Student: Which surface of the target does this binder cover?

Tutor: A mostly helical face of a DinB family protein from Chryseolinea, where a hydrophobic patch is bordered by charged side chains, many of them acidic. Every structure and outcome we discuss is computed, and none has been checked by experiment.

Student: The target sequence is: MTVDSILKTVEKEAISTFSLLDGWFDEEQAVLDYRPQAEALNAHEILVQSMLTCRDLMEEVDKGSARALECAQENEGFDWNQYTLLPPEAIEAHSRPHDHARMLEGTMAGDFFPADDVRVSLRTQLLKCLEHLDMLQNGEGVHYKISYTDYGIGDLDIYQYLYLLTLSVKGQLDQLRYNKKEYLSLKA

The starting minibinder, 64 residues long, is: MDEDEIRELRREYVRIIRERRESGEISPEQQRRAVNIFFDAAEAEPDGEGPDSIDEFLAAAEAL

Structure prediction before any mutation:
């Protein structure tokens, strides 16, 4: 792969995924408020969870990007021919349906998050993603890896970590679609 | 505008927002507007409704 092809792949995925997520803020209120039968999160809570998850992951990217820029000054030569954006294990782990009990502990129960603030926060995460890709446009992002031990994924460089972030959002979109499908089936 | 031109324009929006944030020249309200304008532009197709130039983006970001 080339550096530019990696950047384009992550950019395209991030823009597509965050645009789809953003559209959910315009959904009918009855859909957003519907509580699934399995006592899972409603759509509003899923959007808040997406915001909190993206914020936490982006904090790691913020630190990692700064370190990657420093490390790139000391490193030469990288074999882009064997580079892969994500190993199959990482992709599979983040495409699995999420358990209803995976809400961030205590955060959603005690906190009020107005929908407009959640929406702007998520839009800001896309902006930050593209900021990092611009700063790392010469391949610097391969020179530092962030440890991500959940689900056995391991250490990821900055491009892989940002791609992982977008796949996590894709999983949230699947849950949102499930909620709406269940709501509509009961309304019919 | 083709995909490469839109992508480069988007990169320029990103750089402008970052520079203003880092200089402290942007209020919270201006930041919300800039993020929303950026997001609309990031979604834009070649004939979409987003800003078509850096001057248009800056004008929209500074509007009251």
């Amino acid at each position: 792969m080339t550096v530019d092809s990696i950047l384009k792949t992550v950019e395209k995925e991030a823009i597509s995924t965050f645009s789809l997520l953003d559209g959910w803020f315009d959904e009918e209120q009855a859909v957003l408020d519907y509580r699934p039968q399995a006592e899972a999160l409603n759509a509003h809570e899923i959007l808040v969870q997406s915001m909190l998850t993206c914020r936490d992951l982006m904090e790691e990217v913020d630190k990692g990007s700064a370190r990657a820029l420093e490390c790139a000054q000391e490193n030469e030569g990288f074999d882009w021919n064997q580079y892969t954006l994500l190993p199959p294990e990482a992709i599979e782990a983040h495409s699995r349906p999420h358990d209803h009990a995976r809400m961030l502990e205590g955060t959603m129960a005690g906190d009020f998050f107005p929908a407009d603030d959640v929406r702007v926060s998520l839009r800001t995460q896309l902006l930050k993603c593209l900021e990092h890709l611009d700063m790392l446009q010469n391949g610097e992002g391969v020179h530092y890896k962030i440890s991500y031990t959940d689900y056995g994924i391991g250490d990821l460089d900055i491009y892989q970590y940002l791609y992982l972030l977008t796949l996590s959002v894709k999983g949230q979109l699947d849950q949102l679609r499930y909620n709406k499908k269940e709501y509509l089936s009961l309304k019919a | 505008m083709d995909e490469d031109e839109i992508r480069e324009l988007r990169r320029e929006y990103v750089r402008i927002i970052r520079e203003r944030r880092e200089s402290g020249e942007i209020s919270p309200e201006q930041q919300r507007r800039a993020v929303n304008i950026f997001f609309d532009a990031a979604e834009a197709e070649p004939d979409g409704e987003g800003p078509d130039s850096i001057d248009e983006f800056l004008a929209a970001a500074e509007a009251l």

How do they meet?

Tutor: The binder's arginine-rich first helix runs from target Asp4 and Glu11 across to Glu131 and Asp134. Its second helix sets Phe38 against target Leu126, Leu127 and Leu130, and Phe39 beside target Phe18.

Student: How does the candidate Arg7Gln + Arg11Gln, in the first helix, fare?

Tutor: It is predicted to impair binding severely. Binder Arg7 forms salt bridges with target Asp4 and Glu11, while Arg11 only grazes target Asp134 and Gln137. The candidate cannot be placed reliably. Lost charge pairing may be responsible, but the substitutions cannot be judged separately.

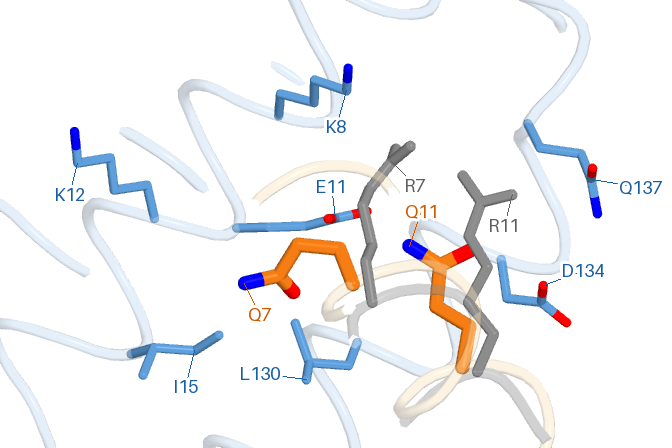
Arg7Gln + Arg11Gln laid onto the earlier pose, with old side chains gray, new ones orange, and target residues, including Glu11 and Asp134, blue. Throughout, dashed lines are the polar contacts of just the one model drawn; the text counts only contacts that most of the models share.

Student: What about Arg11Gly + Arg21Tyr + Arg32Trp, spanning both helices?

Tutor: The calculation strongly disfavors it. The substitutions remove salt bridges from binder Arg21 to target Glu131 and from binder Arg32 to target Asp117, and no convincing complex emerges. Glycine could also loosen the first helix.

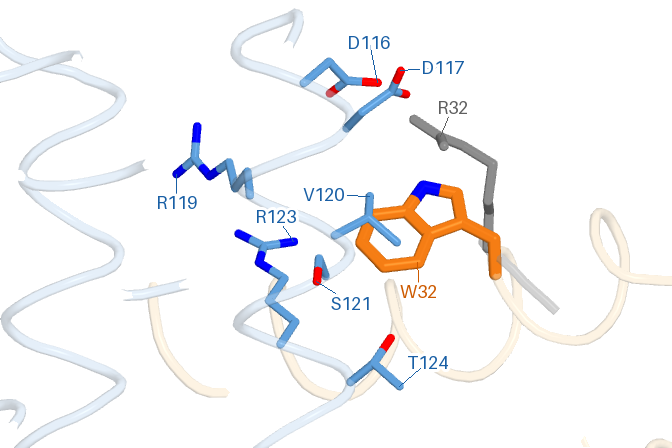
Arg32Trp laid onto the earlier pose, near target Asp117 and Val120.

Student: And Arg15Ser alone, in the first helix?

Tutor: Binding is predicted to be greatly impaired. Binder Arg15 lies against target Asp134 and pairs with its charge, whereas serine leaves the binder's placement uncertain. It is probably too short to take over that role.

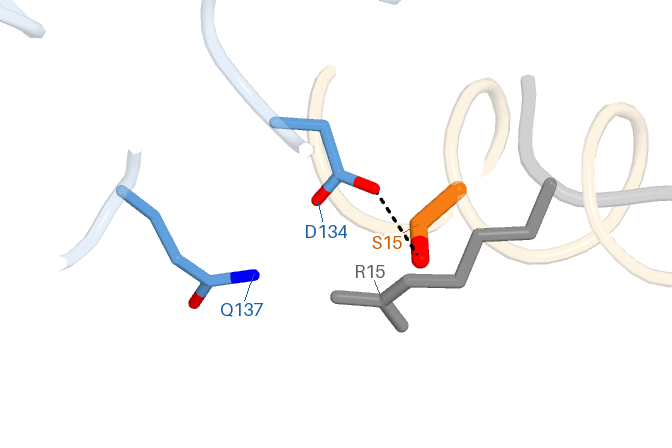
Arg15Ser with target Asp134 and Gln137.

Student: What does Arg18Glu do, a turn further along?

Tutor: It is heavily disfavored by the calculation. Binder Arg18 rests on target Glu131 and Met135 and bridges to Asp134. No dependable pose is found with glutamate, which those target acids would plausibly repel.

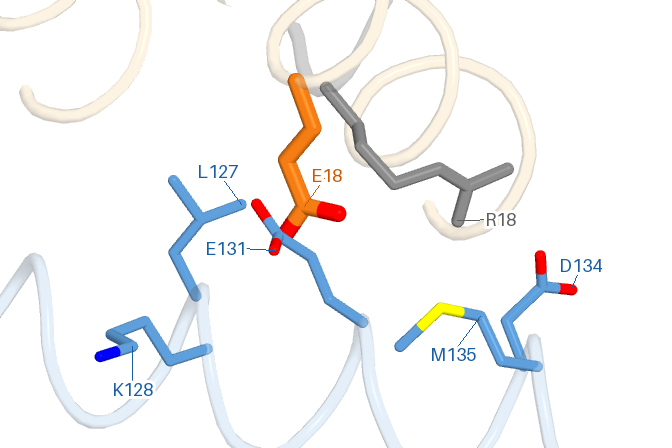
Arg18Glu laid onto the earlier pose, near target Glu131, Asp134 and Met135.

Student: How about Glu43Ala, in the second helix?

Tutor: This is predicted to improve binding and becomes the running best. Binder Glu43 contacts target Ser19 but sits near the like charge of Asp22. Alanine just brushes Ser19 and presumably relieves the repulsion. Elsewhere, binder Arg10 gains a salt bridge to target Glu11, while binder Phe39 loses contact with Ser19.

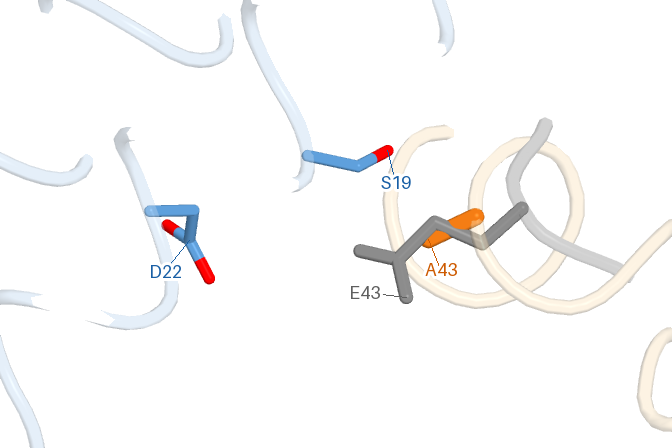
Glu43Ala with target Ser19 and Asp22.

Student: With Ala43 carried forward, what does Arg7Phe do?

Tutor: The calculation disfavors it by a wide margin. The ring lies against target Lys8, Glu11 and Ile15 but cannot reproduce arginine's salt bridges. The binder shifts, making some new contacts while its Arg10 loses target Glu11 and Leu130. This charged edge seems to suit arginine better than a hydrophobic ring.

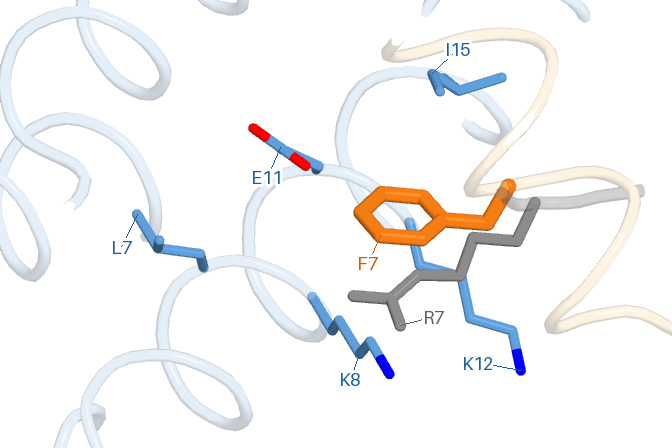
Arg7Phe near target Lys8, Glu11 and Ile15, with the old binder laid onto the new pose.

Student: And Ile17Tyr + Arg32Ser + Ala43Leu?

Tutor: Together they are predicted to impair binding. Tyrosine keeps isoleucine's contact with target Leu127, and leucine only skims target Ile15 and Ser19. Serine gives up arginine's salt bridge to target Asp117, its hydrogen bond to the Asp116 backbone and most contact with Val120, though that need not be the cause.

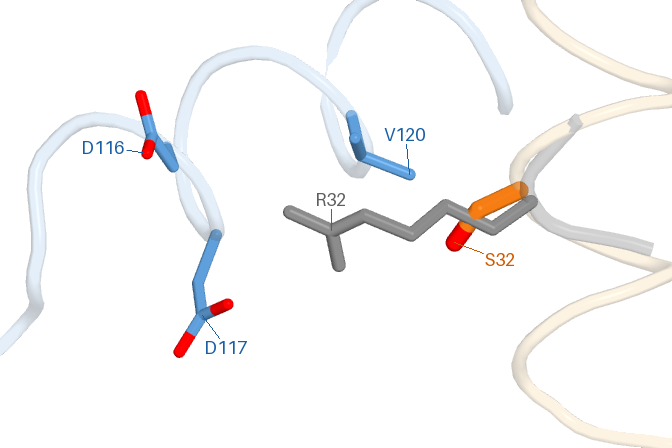
Arg32Ser with target Asp116, Asp117 and Val120.

Student: What happens with Arg15Asn + Ile17Ala + Arg18Lys?

Tutor: A large impairment of binding is predicted. The original first-helix residues cover target Asp134, Leu127, Glu131 and Met135. Every replacement is shorter, which may thin that coverage, but the complex is too uncertain to show it.

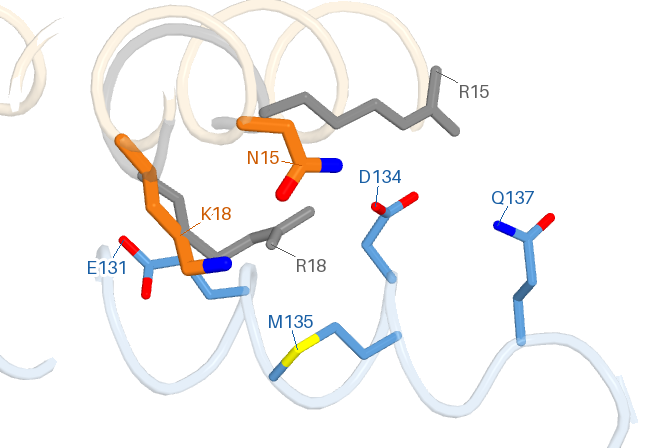
Arg15Asn + Arg18Lys laid onto the earlier pose, near target Glu131, Asp134 and Met135.

Student: How does Arg10Tyr fare, in the same helix?

Tutor: It is strongly disfavored by the calculation. Binder Arg10 pairs with target Glu11 while leaning on Ile15 and Leu130, and tyrosine retains only Ile15. Binder contacts with target Leu127 and Glu131 also drop away. Arginine's long, flexible stem and charged tip appear to suit this mixed surface.

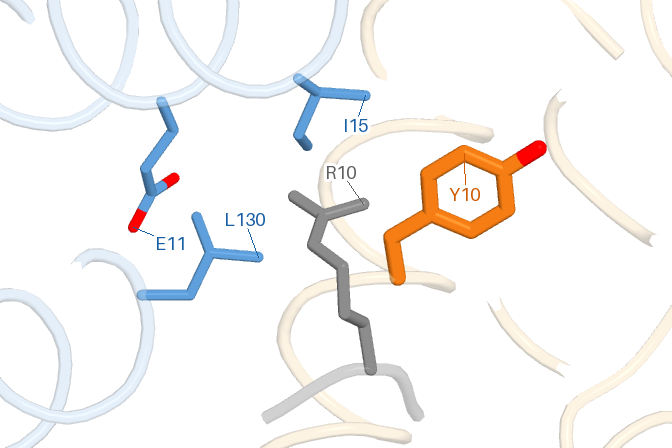
Arg10Tyr with target Glu11, Ile15 and Leu130.

Student: What about Arg15His?

Tutor: It is predicted to impair binding. Histidine hardly reaches target Asp134, and the salt bridge disappears. A shorter, mostly neutral side chain is probably a poorer partner for that acid.

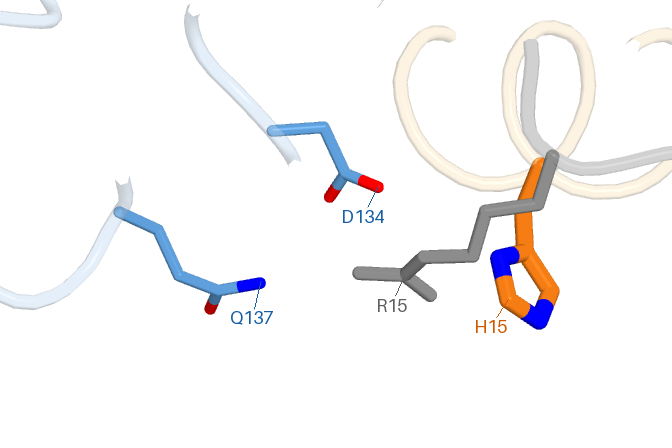
Arg15His with target Asp134 and Gln137.

Student: And Glu25Leu + Arg32Asp + Asp47Arg?

Tutor: The calculation favors this candidate, making it the running best. Binder positions 25, in a loop, and 47, in the second helix, have no lasting target contact before or after. Asp32 loses arginine's links to target Asp116 and Asp117 and merely grazes Val120. Binder Phe39 and Ala42 do gain packing against target Ser19 and Ile15, respectively, but the contacts offer no clear explanation.

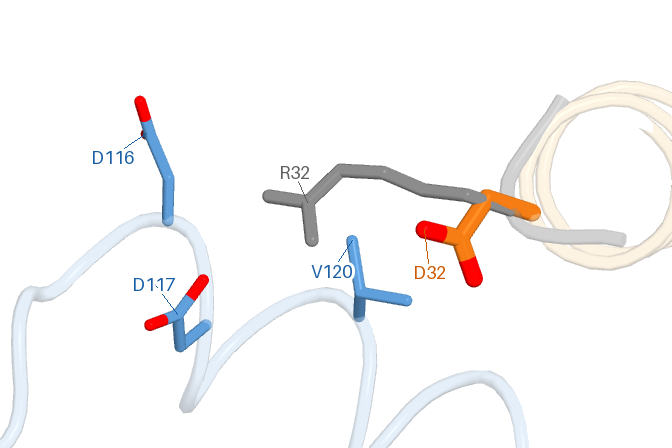
Arg32Asp with target Asp116, Asp117 and Val120.

Student: Building on that, what does Arg15Ile + Ala42Arg do?

Tutor: It is predicted to impair binding sharply. Isoleucine cannot pair with target Asp134 as arginine does, and a bulky residue replaces the alanine against target Ile15. Either could matter, and there is no trustworthy pose to inspect.

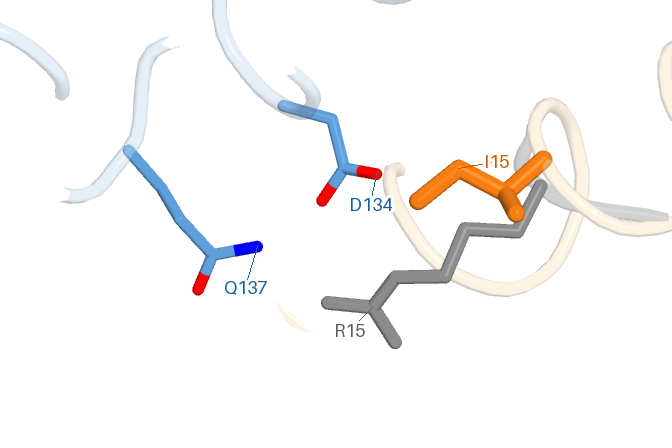
Arg15Ile laid onto the earlier pose, near target Asp134 and Gln137.

Student: How about Asp4Asn + Arg15Lys, both in the first helix?

Tutor: Predicted binding is essentially unchanged, so the running best stays. Binder Asn4 hydrogen-bonds to target Lys8 in place of a salt bridge. Binder Lys15 still lies against target Asp134 without bridging to it, suggesting that a long, positive side chain may suffice there.

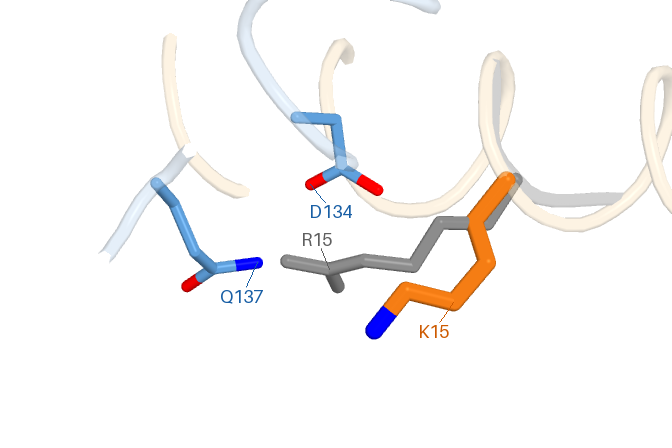
Arg15Lys with target Asp134 and Gln137.

Student: And Phe39Ile + Ala43Met + Glu45Arg, in the second helix?

Tutor: The calculation heavily disfavors it. Binder Phe39 spans target Phe18, Ser19, Asp22, Arg123 and Leu126, whereas isoleucine reaches only Arg123 and Leu126. Methionine settles on Ser19, and position 45 loses its faint touch on target Ile15. Losing the broad ring is a plausible cause, though it is not isolated here.

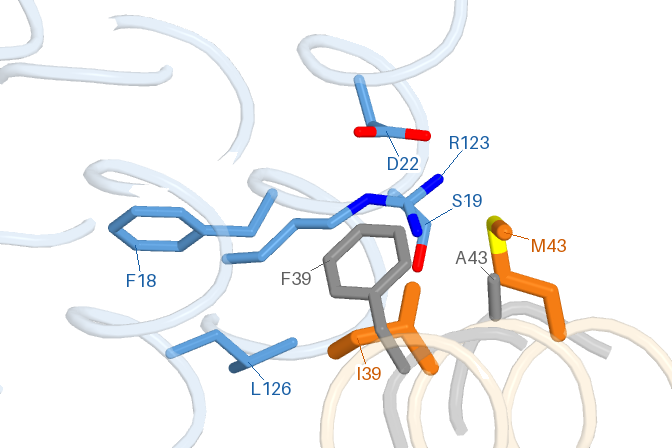
Phe39Ile + Ala43Met with target Phe18, Ser19, Asp22, Arg123 and Leu126.

Student: What comes of Arg10Phe + Ala43Glu + Pro51Leu?

Tutor: Binding is predicted to be much impaired. Phenylalanine keeps target Ile15 but loses arginine's contacts with Glu11 and Leu130, while glutamate puts a negative charge back beside target Asp22. Both echo earlier single-position comparisons. Binder loop position 51 makes no stable target contact either way.

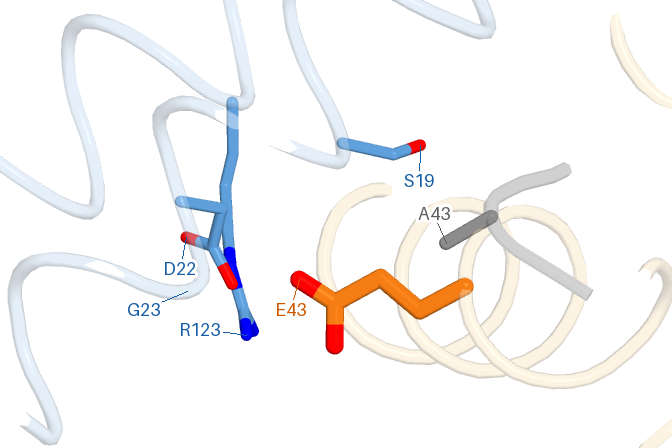
Ala43Glu with target Ser19 and Asp22.

Student: What about Arg10Lys + Arg11Leu?

Tutor: This pair is strongly disfavored by the calculation. In the running best, binder Arg11 bridges to target Asp134 and hydrogen-bonds to Gln137, and leucine's side chain can do neither. Lysine keeps the charge at position 10 but may not match arginine's fit. With no reliable placement, the blame cannot be divided.

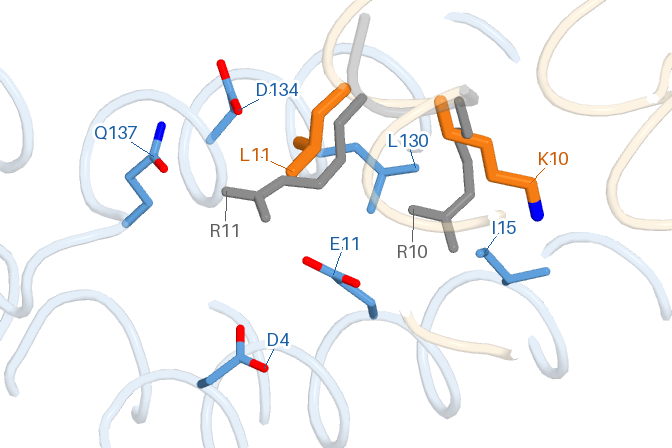
Arg10Lys + Arg11Leu laid onto the earlier pose, near target Glu11, Leu130, Asp134 and Gln137.

Student: And Ile26Val + Asp52Pro?

Tutor: It is predicted to improve binding and becomes the running best. Both positions lie in binder loops, without persistent target contact before or after, so contacts do not explain the gain. Proline might stiffen its loop, but that is conjecture.

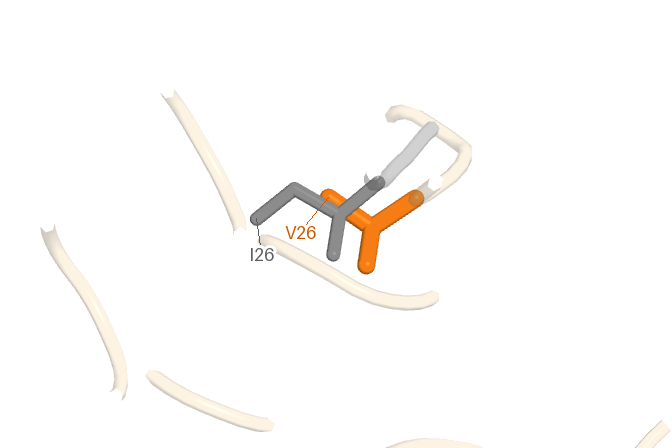
Ile26Val, with no target residue close enough to draw.

Student: Which design is best overall?

Tutor: The one carrying Glu25Leu + Ile26Val + Arg32Asp + Glu43Ala + Asp47Arg + Asp52Pro. The calculation greatly favors it over the start and models its interface with confidence. Its sequence is: MDEDEIRELRREYVRIIRERRESGLVSPEQQDRAVNIFFDAAAAEPRGEGPPSIDEFLAAAEAL

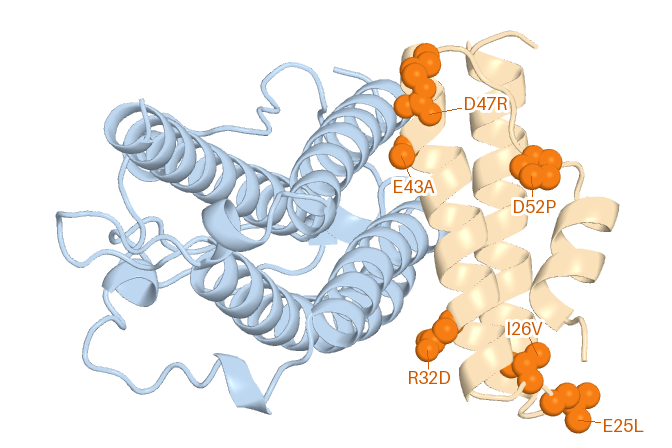
The whole final complex, with the target pale blue, the binder pale orange and side chains that differ from the start as orange spheres.

Student: So what does this target want from a binder?

Tutor: The predictions favor long, positive side chains along the first helix. Single substitutions support binder Arg7 facing target Asp4 and Glu11, Arg10 spanning target Glu11, Ile15 and Leu130, and Arg15 and Arg18 by target Asp134 and Glu131. Lysine appears tolerable at 15. Binder Arg11 and Arg21 add salt bridges, though neither is changed alone.

In the middle, the favored models keep hydrophobic binder Val14, Ile17 and Phe38 on the target's leucines, and the broad ring of Phe39 by target Phe18. At binder position 43, the calculation prefers small, neutral alanine to glutamate, while position 32 can do without its salt bridge in at least one combination. The predictions argue against acids facing target Asp22 or Asp134, aromatic rings at binder positions 7 and 10, and short or neutral replacements for binder Arg15.